# Side-chain substitutions in an antibody Fv against a PqqD family protein

The site on this PqqD family protein from Xanthomonadaceae posed a mixed chemical problem: a binder had to cover nonpolar patches on helices and strands, satisfy an exposed strand backbone, and accommodate nearby charges of both signs.

Target sequence: MTVTTQSVTLASKVVASDDVLMQAVGDEVVLLDLASERYFGLDPVGTRIWELLPEREDLAAIHLALCDEFAAEPSRIEQDLLSLVQTLSEAGLVKVA

Starting Fv: VH: QVQLQQSGPRLVRPSQTLSLTCAISGDSIDSSSASWSWIRQSPSRGLEWLGRTGYRLYWLNDYAVSVKSRITVNPDTSRNQFTLQLNSVTPEDTALYYCARDLYRPIIIGHPFDYWGQGTLVTVSS VL: QSALTQPASVSGSPGQSITISCTGTSSNIGIFNIVSWYQQHPDKAPKVLLYETSKRPSGVSSRFSGSKSGNTASLTISGLQAEDQADYHCSSGGISSPFVFGGGTKLTVL

Modelled complex:
């Protein structure tokens, strides 16, 4: 598999990978990737982004929702959203279209 | 290279507030790739994590249960530093206090503390 | 939430290998690869040696290696040198705190 893929953008559509399970542990969320048998964690902001993935058409719609929920600058919200999704994609936890 | 420089008083009287400052160079306090912790060390308790602040779309704080009612960790973006305030101290709060950066990696539980301040020995005594 | 248990002290001679254990539970060591190890010389701040159980940061000697079996993580120091004499701490996460530490191990090089 080549490592040179298109960058994640606000136009990207993102869904959870088929074999990833989410379970709350205290104030954090643990993701279990059944394919790799590895555990991952999300902080509260990452958890919110994960919850929005099935609810919104693309990252632009998620960005809008986050701007309504958080007071941070819209450009910083975009930067943090795209960075997290890139990390999730590199870990195989999401699929990007 | 990241460096953490601590400052603050080394003697605090019982019932008062312990206040320490940690100045950051080589990184930004609002970096999404890090959070910023206070950890203390004493012979009887060893290393003990106290609390942290970190920026993830807004400022998040987490505090150890043992001190949660008395602790505040505040970021200061204009000076690129963060502070510890521990209220109502007793002699049991006497310890060597460190600030530290945890290397935040999204999706990884339990991050290493990869940079530490020089330490401040704080004595709580009359 | 669970305390991490380390031996209070270990010793070895120059050139030997030694191992320091760190025992926790399935929820903080057994199923996660999140243990970190720190070296602390007297009057100095701790310095990270290993993270994610076995990964070394740049600049850390390959004499330091890490592993785990069940609920026990291990730090192994090969080719022991006088300057390895220090305190060693393990850390992981806990339910009531995102960070917990072991009690520390004093390594004496004879």
């Amino acid at each position: 598999m080549t490592v040179t893929t298109q960058s994640v953008t606000l136009a990207s559509k993102v869904v959870a990978s088929d074999d990833v399970l989410m379970q709350a542990v205290g104030d954090e969320v643990v993701l279990l990737d059944l394919a790799s048998e590895r555990y991952f964690g999300l902080d509260p902001v990452g958890t919110r982004i994960w919850e929005l993935l099935p609810e919104r058409e693309d990252l632009a719609a998620i960005h809008l929702a986050l701007c309504d929920e958080f007071a941070a600058e819209p450009s910083r919200i975009e930067q943090d959203l795209l960075s997290l999704v890139q990390t999730l994609s590199e870990a195989g936890l999401v699929k990007v279209a | 290279q990241v460096q953490l420089q601590q400052s603050g008083p080394r003697l605090v009287r019982p019932s008062q507030t312990l206040s320490l400052t940690c100045a950051i160079s080589g990184d930004s306090i609002d970096s999404s790739s890090a959070s910023w912790s206070w950890i203390r060390q004493s012979p009887s308790r060893g290393l003990e994590w106290l609390g942290r602040t970190g920026y993830r779309l807004y400022w998040l704080n987490d505090y150890a249960v043992s001190v949660k009612s008395r602790i505040t960790v505040n970021p200061d973006t204009s000076r690129n530093q963060f502070t510890l305030q521990l209220n109502s101290v007793t002699p049991e709060d006497t310890a060597l206090y460190y600030c530290a950066r945890d290397l935040y990696r999204p999706i990884i539980i339990g991050h290493p503390f990869d940079y530490w301040g020089q330490g401040t020995l704080v004595t709580v005594s009359s | 939430q669970s305390a991490l248990t380390q031996p209070a002290s270990v010793s070895g001679s120059p050139g030997q290998s030694i191992t320091i254990s760190c025992t926790g539970t399935s929820s903080n060591i057994g199923i996660f690869n999140i243990v970190s190890w720190y070296q602390q010389h007297p009057d100095k701040a701790p310095k990270v040696l290993l993270y994610e159980t076995s990964k070394r940061p740049s600049g850390v000697s390959s004499r330091f290696s890490g592993s785990k079996s069940g609920n026990t993580a291990s730090l192994t120091i090969s080719g022991l040198q006088a300057e390895d004499q220090a305190d060693y701490h393990c850390s992981s996460g806990g339910i009531s705190s995102p960070f917990v530490f072991g009690g520390g191990t004093k390594l004496t090089v004879l």

All structures and effects on binding described here came from a predictive model, not from laboratory measurement. H: and L: mark the binder's heavy and light chains, each numbered sequentially; target residues have no prefix.

Initially, CDR-H2 lay against helical residues V45, R76, I77 and D80, CDR-H3 paired with the strand backbone at G41, and CDR-L1 covered Y39.

## Design 1

H:L57V shortened a CDR-H2 leucine nestled among V45, F70, I77 and D80. L:I31R replaced a contact with Y39, and L:P57F lay outside the interface. The result was a large predicted loss against the start. No reliable pose emerged; valine may have underfilled the leucine's site, but its effect was not isolated.

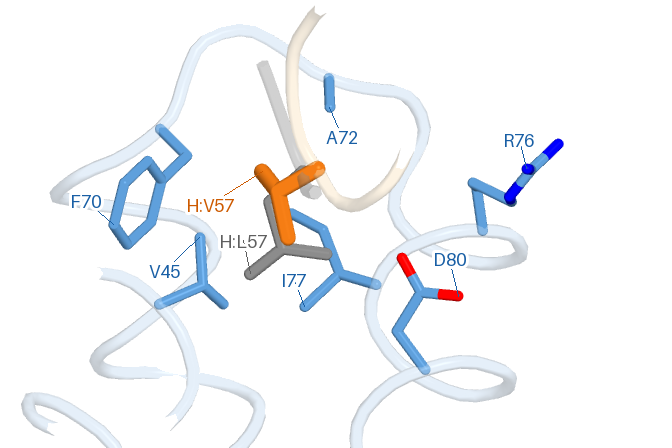
H:L57V near V45, F70, I77 and D80, with the old side chain gray, the new one orange and target residues blue. Dashes in these pictures mark polar contacts in a single prediction; the discussion ignores those that don't recur across predictions.

## Design 2

H:R56E reversed a charge that paired with D43 beside V45, while H:L57I reshaped the adjacent leucine. Together they were predicted to be neutral and were not kept. Glutamate retained V45 but faced the like charge of D43. Isoleucine preserved the leucine's packing, and backbone hydrogen bonds appeared from H:I57 to D80, H:P106 to D43 and H:I108 to G41, perhaps offsetting the lost salt bridge.

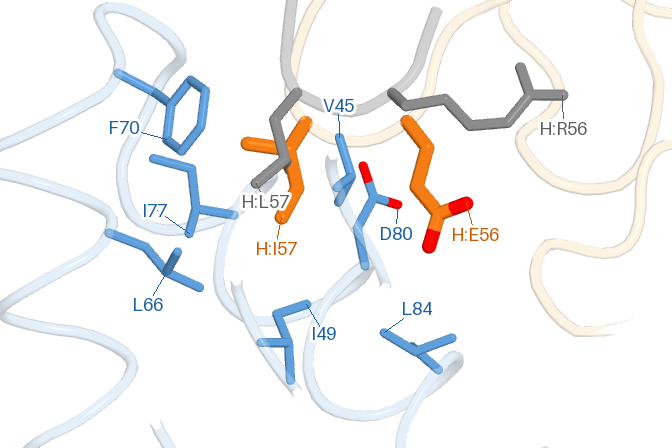
H:R56E and H:L57I with V45, F70, I77 and D80.

## Design 3

In CDR-H3, H:P106S replaced a proline that grazed G41, L84 and T87. H:I107Q replaced an isoleucine that lay against F40 and T87 and shared a backbone hydrogen bond with G41. The design scored below the start, and its placement was uncertain. Lost loop rigidity or lost nonpolar contact could have been responsible.

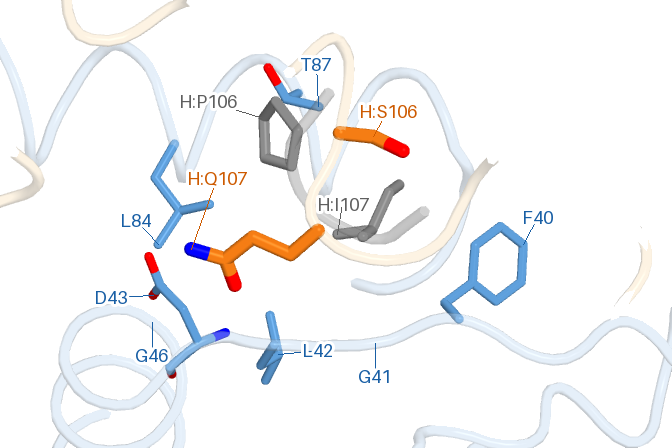
H:P106S and H:I107Q overlaid on the earlier pose, near F40, G41, L84 and T87.

## Design 4

H:Y58R replaced a CDR-H2 tyrosine touching V45 and F70, and L:I31R replaced the CDR-L1 isoleucine on Y39. This Fv was expected to be a much stronger binder and became the best design so far. H:R58 retained F70, L:R31 retained Y39, and H:L57 gained R76. Arginine can pack through its hydrocarbon stem while leaving its charge solvated, which may have suited this acidic target. Neither substitution could be credited alone.

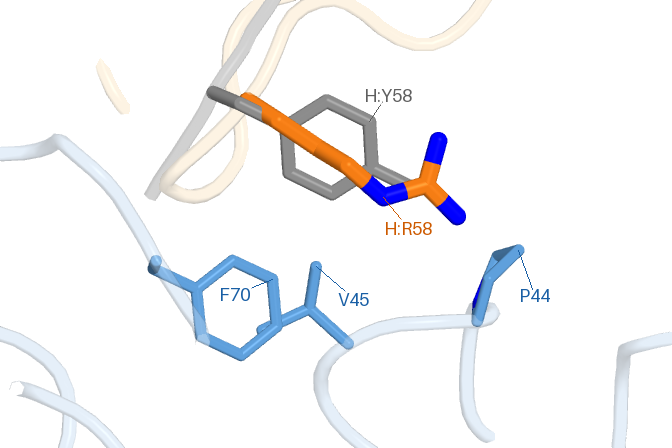
H:Y58R beside P44, V45 and F70.

## Design 5

H:P106L enlarged the proline that lightly brushed L84 and T87. It was predicted to weaken binding relative to design 4. Leucine reached L84 and H:S32 gained a hydrogen bond to D80, but H:Y104 lost its bond to D43, H:I109 left F40 and H:L57 left R76. Proline's constrained backbone probably helped position its neighbours.

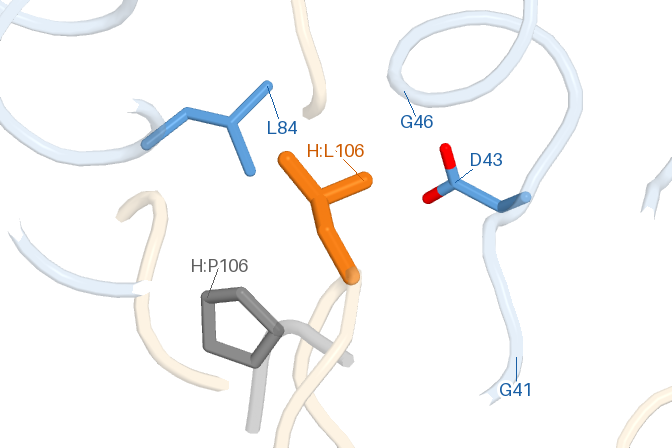
H:P106L near G41, D43 and L84.

## Design 6

H:I107H put a polar ring in place of the isoleucine on F40, T87 and L88. H:R52K and L:S96N altered marginal contacts with E28 and V25, respectively. The combination was predicted to be strongly deleterious. Histidine sat instead by V45, G46 and L84, hydrogen-bonding to D43, while H:I109 took over the G41 backbone pairing and left Y39 and F40. This suggested that the loop had slipped along the strand. H:K52 made no lasting contact, and L:N96 still grazed V25.

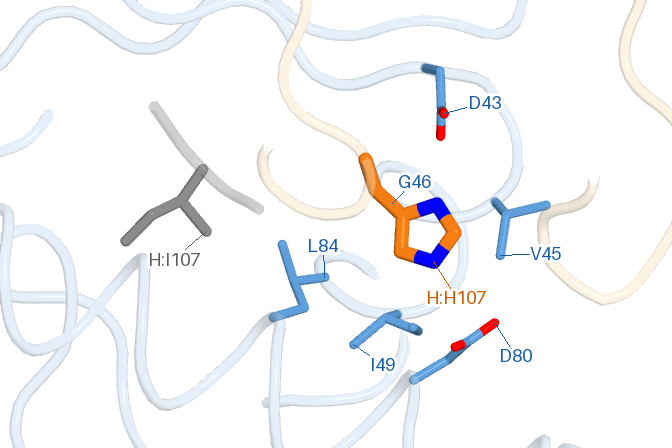
H:I107H near D43, V45 and L84, with the old binder overlaid on the new pose.

## Design 7

H:S31I changed a CDR-H1 serine with no regular partner, and H:P106H changed the proline near L84 and T87. The design scored far below design 4. H:I31 only skimmed R76. Histidine hydrogen-bonded to D43 and D80, and L:R31 paired with the Y39 backbone, but H:I109 lost Y39 and F40. The added polar bonds apparently did not repay the lost packing.

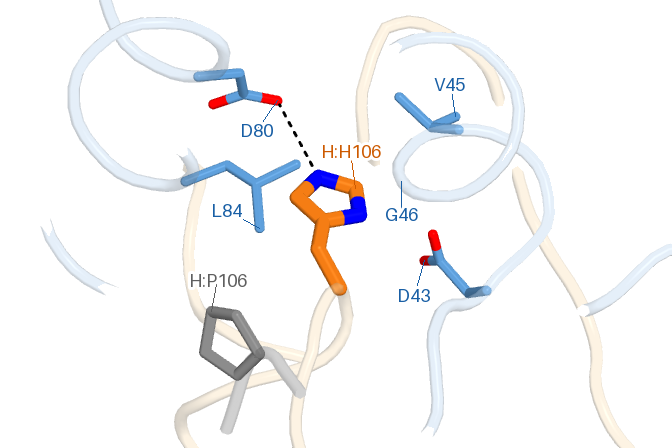
H:P106H with D43, V45 and D80.

## Design 8

H:Y55V removed a CDR-H2 ring resting on R76, H:R56K altered the salt bridge to D43, and H:Y104R replaced a CDR-H3 hydrogen-bond partner of D43. A large predicted loss followed, with no dependable pose. Disturbing the contacts at R76 and D43 together may have been too costly.

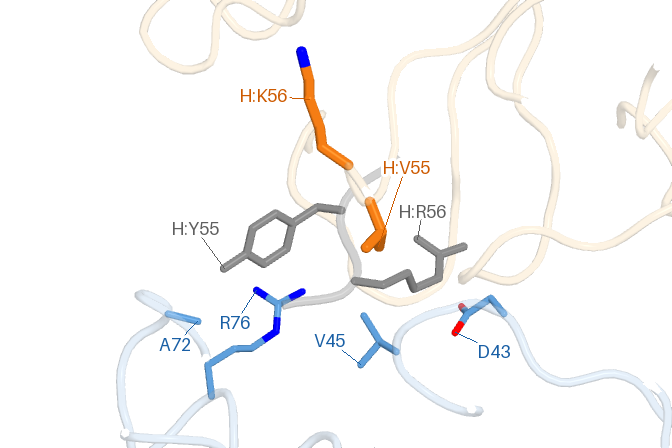
H:Y55V and H:R56K overlaid on the earlier pose, near D43, V45 and R76.

## Design 9

H:Y55E and H:R56K changed the partners of R76 and D43, while L:F32W enlarged the CDR-L1 ring on Y39. This was expected to be a much weaker binder than design 4. The complex was too uncertain to interpret, leaving no evidence that glutamate had paired with R76.

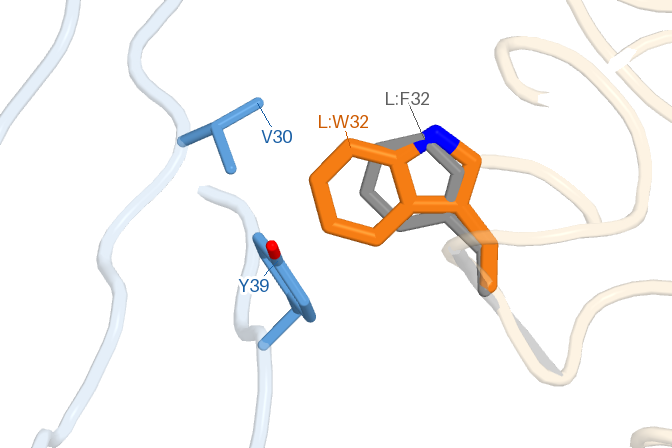
L:F32W overlaid on the earlier pose, beside V30 and Y39.

## Design 10

H:Y55E replaced the tyrosine on R76, and H:I107H replaced the isoleucine on F40, T87 and L88. The pair was predicted to weaken binding greatly. New contacts could not be assigned, but both substitutions made packing residues more polar, a plausible cost.

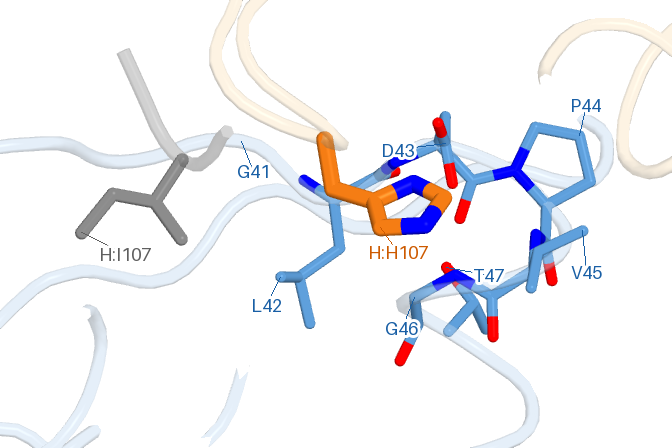
H:I107H overlaid on the earlier pose, near G41, D43 and V45.

## Design 11

H:Y55D placed a short acid at the R76 contact, and H:L57N placed an amide where leucine met V45, F70, R76, I77 and D80. The design scored far below the best design so far and had no trustworthy pose. Asparagine resembles leucine in size, so any cost from it probably lay in burying a polar group.

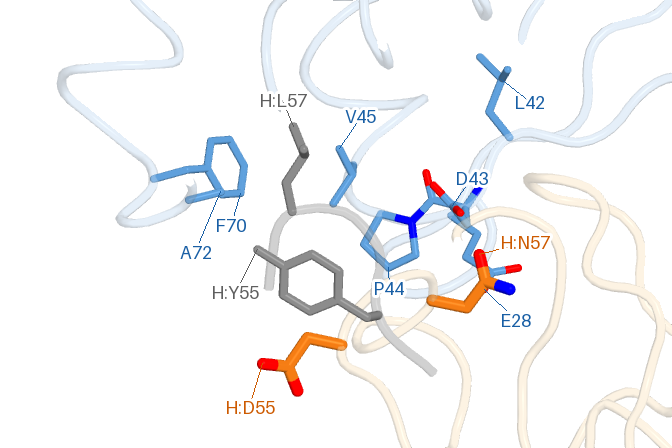
H:Y55D and H:L57N overlaid on the earlier pose, near D43, V45 and F70.

## Design 12

H:I109P replaced the CDR-H3 isoleucine lying across Y39, F40 and G41. H:F113L in CDR-H3 and L:P98A in CDR-L3 changed residues without persistent target contacts. The set was predicted to be beneficial and was carried forward on top of design 4. Proline only brushed F40 and G41, the other two remained off the target, and H:L57 lost R76. The contacts did not explain the gain; altered loop conformation was one possibility.

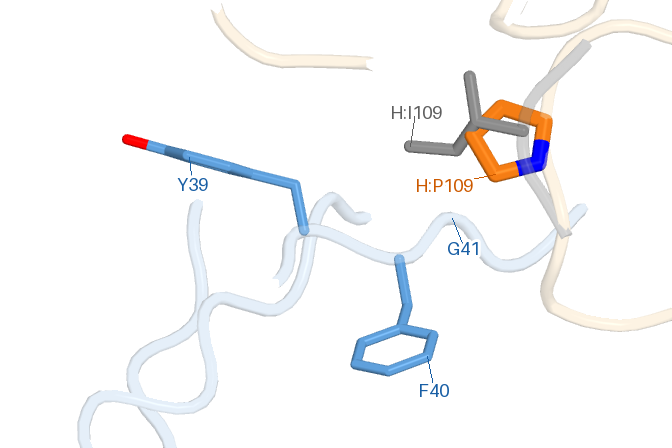
H:I109P beside Y39, F40 and G41.

## Design 13

H:L57I moved the branch point of the leucine among V45, F70, I77 and D80, and L:I95V trimmed a CDR-L3 residue on V30. The outcome was a predicted loss against design 12. Yet isoleucine kept those partners and added a backbone hydrogen bond to D80, while valine added V25 and E28. H:D30 also gained a salt bridge to R76, and H:P106 settled against T87. These richer contacts left the loss unexplained.

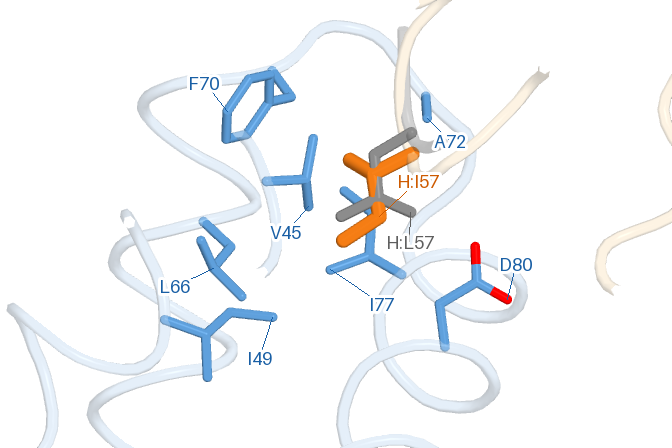
H:L57I among V45, F70, I77 and D80.

## Design 14

L:T53V exchanged a hydroxyl for a methyl at a CDR-L2 position with no consistent target contact. It was predicted to strengthen binding over design 12 and gave the new best design so far. Valine also stayed off the target, although H:L57 regained R76. The effect was presumably indirect.

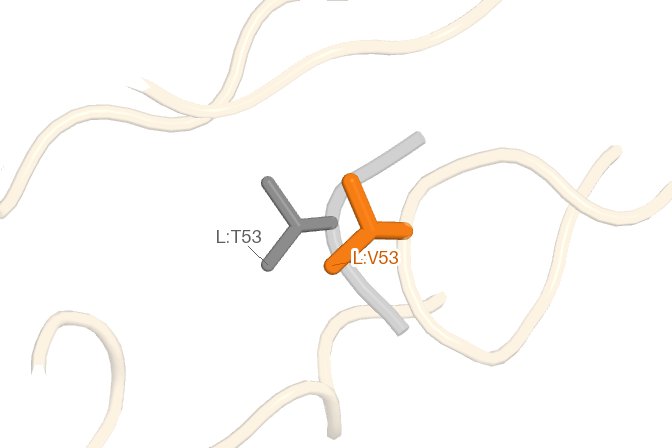
L:T53V, with no target residue close enough to draw.

## Design 15

H:Y55D replaced the ring on R76, and L:F32Y added a hydroxyl to a ring now touching V30, Y39 and F40. They were predicted to be strongly deleterious relative to design 14. No pose was convincing. Losing H:Y55 was a recurring suspect, although burying the new hydroxyl could also have contributed.

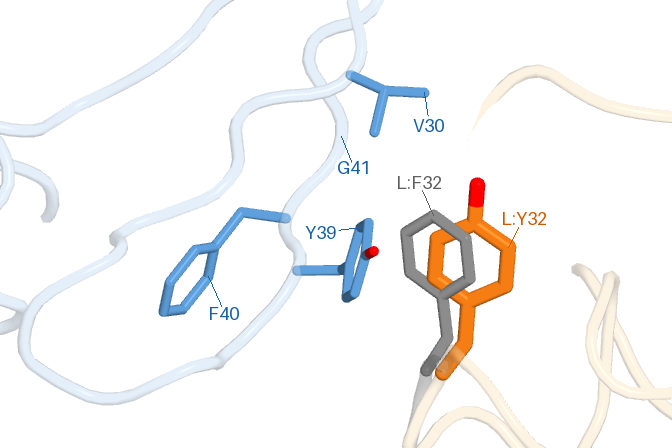
L:F32Y overlaid on the earlier pose, near V30, Y39 and F40.

## Design 16

H:S32R enlarged a CDR-H1 serine grazing R76 and D80. H:P106K and H:P109D replaced the prolines near L84 and T87 and on G41, respectively. The design scored far below design 14 and could not be placed reliably. The substitutions may have loosened CDR-H3 while bringing charges against nonpolar surface.

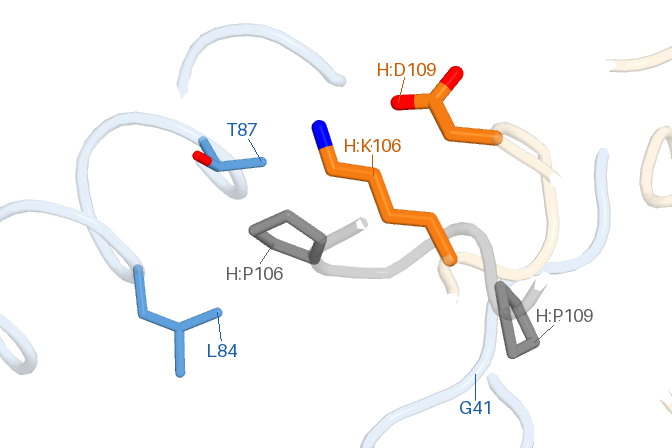
H:P106K and H:P109D overlaid on the earlier pose, near G41, L84 and T87.

## Design 17

H:S32D changed the serine near R76 and D80, and H:R56Y replaced the arginine that paired with D43 and touched V45. The Fv was expected to be a much weaker binder than design 14. Its pose was unresolved, but adding an acid near D80 or a rigid ring beside D43 could have been unfavorable.

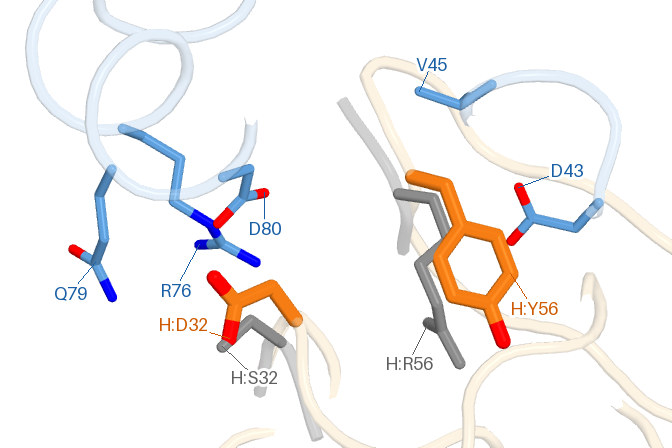
H:S32D and H:R56Y overlaid on the earlier pose, near D43, V45, R76 and D80.

## The overall best design and the target's preferences

Design 14 was the overall best, a large predicted gain over the start with a confidently modelled interface. It carried H:Y58R, H:I109P, H:F113L, L:I31R, L:T53V and L:P98A.

Final Fv: VH: QVQLQQSGPRLVRPSQTLSLTCAISGDSIDSSSASWSWIRQSPSRGLEWLGRTGYRLRWLNDYAVSVKSRITVNPDTSRNQFTLQLNSVTPEDTALYYCARDLYRPIIPGHPLDYWGQGTLVTVSS VL: QSALTQPASVSGSPGQSITISCTGTSSNIGRFNIVSWYQQHPDKAPKVLLYEVSKRPSGVSSRFSGSKSGNTASLTISGLQAEDQADYHCSSGGISSAFVFGGGTKLTVL

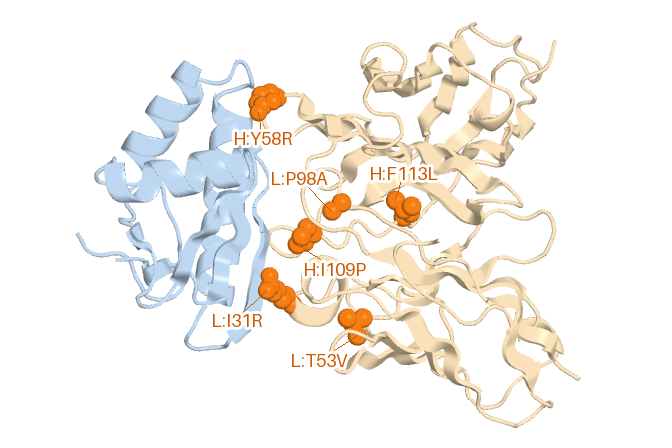
The final complex, with the target pale blue, the binder pale orange and side chains that differ from the start as orange spheres.

On the helical side, the predictions favored leucine at H:57 among V45, F70 and I77, tyrosine at H:55 against R76, and arginine at H:58 on F70. H:R56 complemented D43, although one neutral design did without that salt bridge.

Along the strands, they favored nonpolar H:I107 on F40 and T87 with its backbone paired to G41, and proline at H:106. Proline also fitted at H:109. L:R31 and aromatic L:F32 covered Y39, L:I95 lay against V25, and valine was preferred at L:53, outside the interface.

The predictions argued against replacing H:P106, putting polar residues at H:57 or H:107, and trading the H:Y55 ring for an acid or a small side chain. Only H:P106L and L:T53V were tested alone, so the other preferences remained inferences from combinations and modelled contacts. Overall, preserved nonpolar packing and backbone alignment appeared to matter more than extra hydrogen bonds.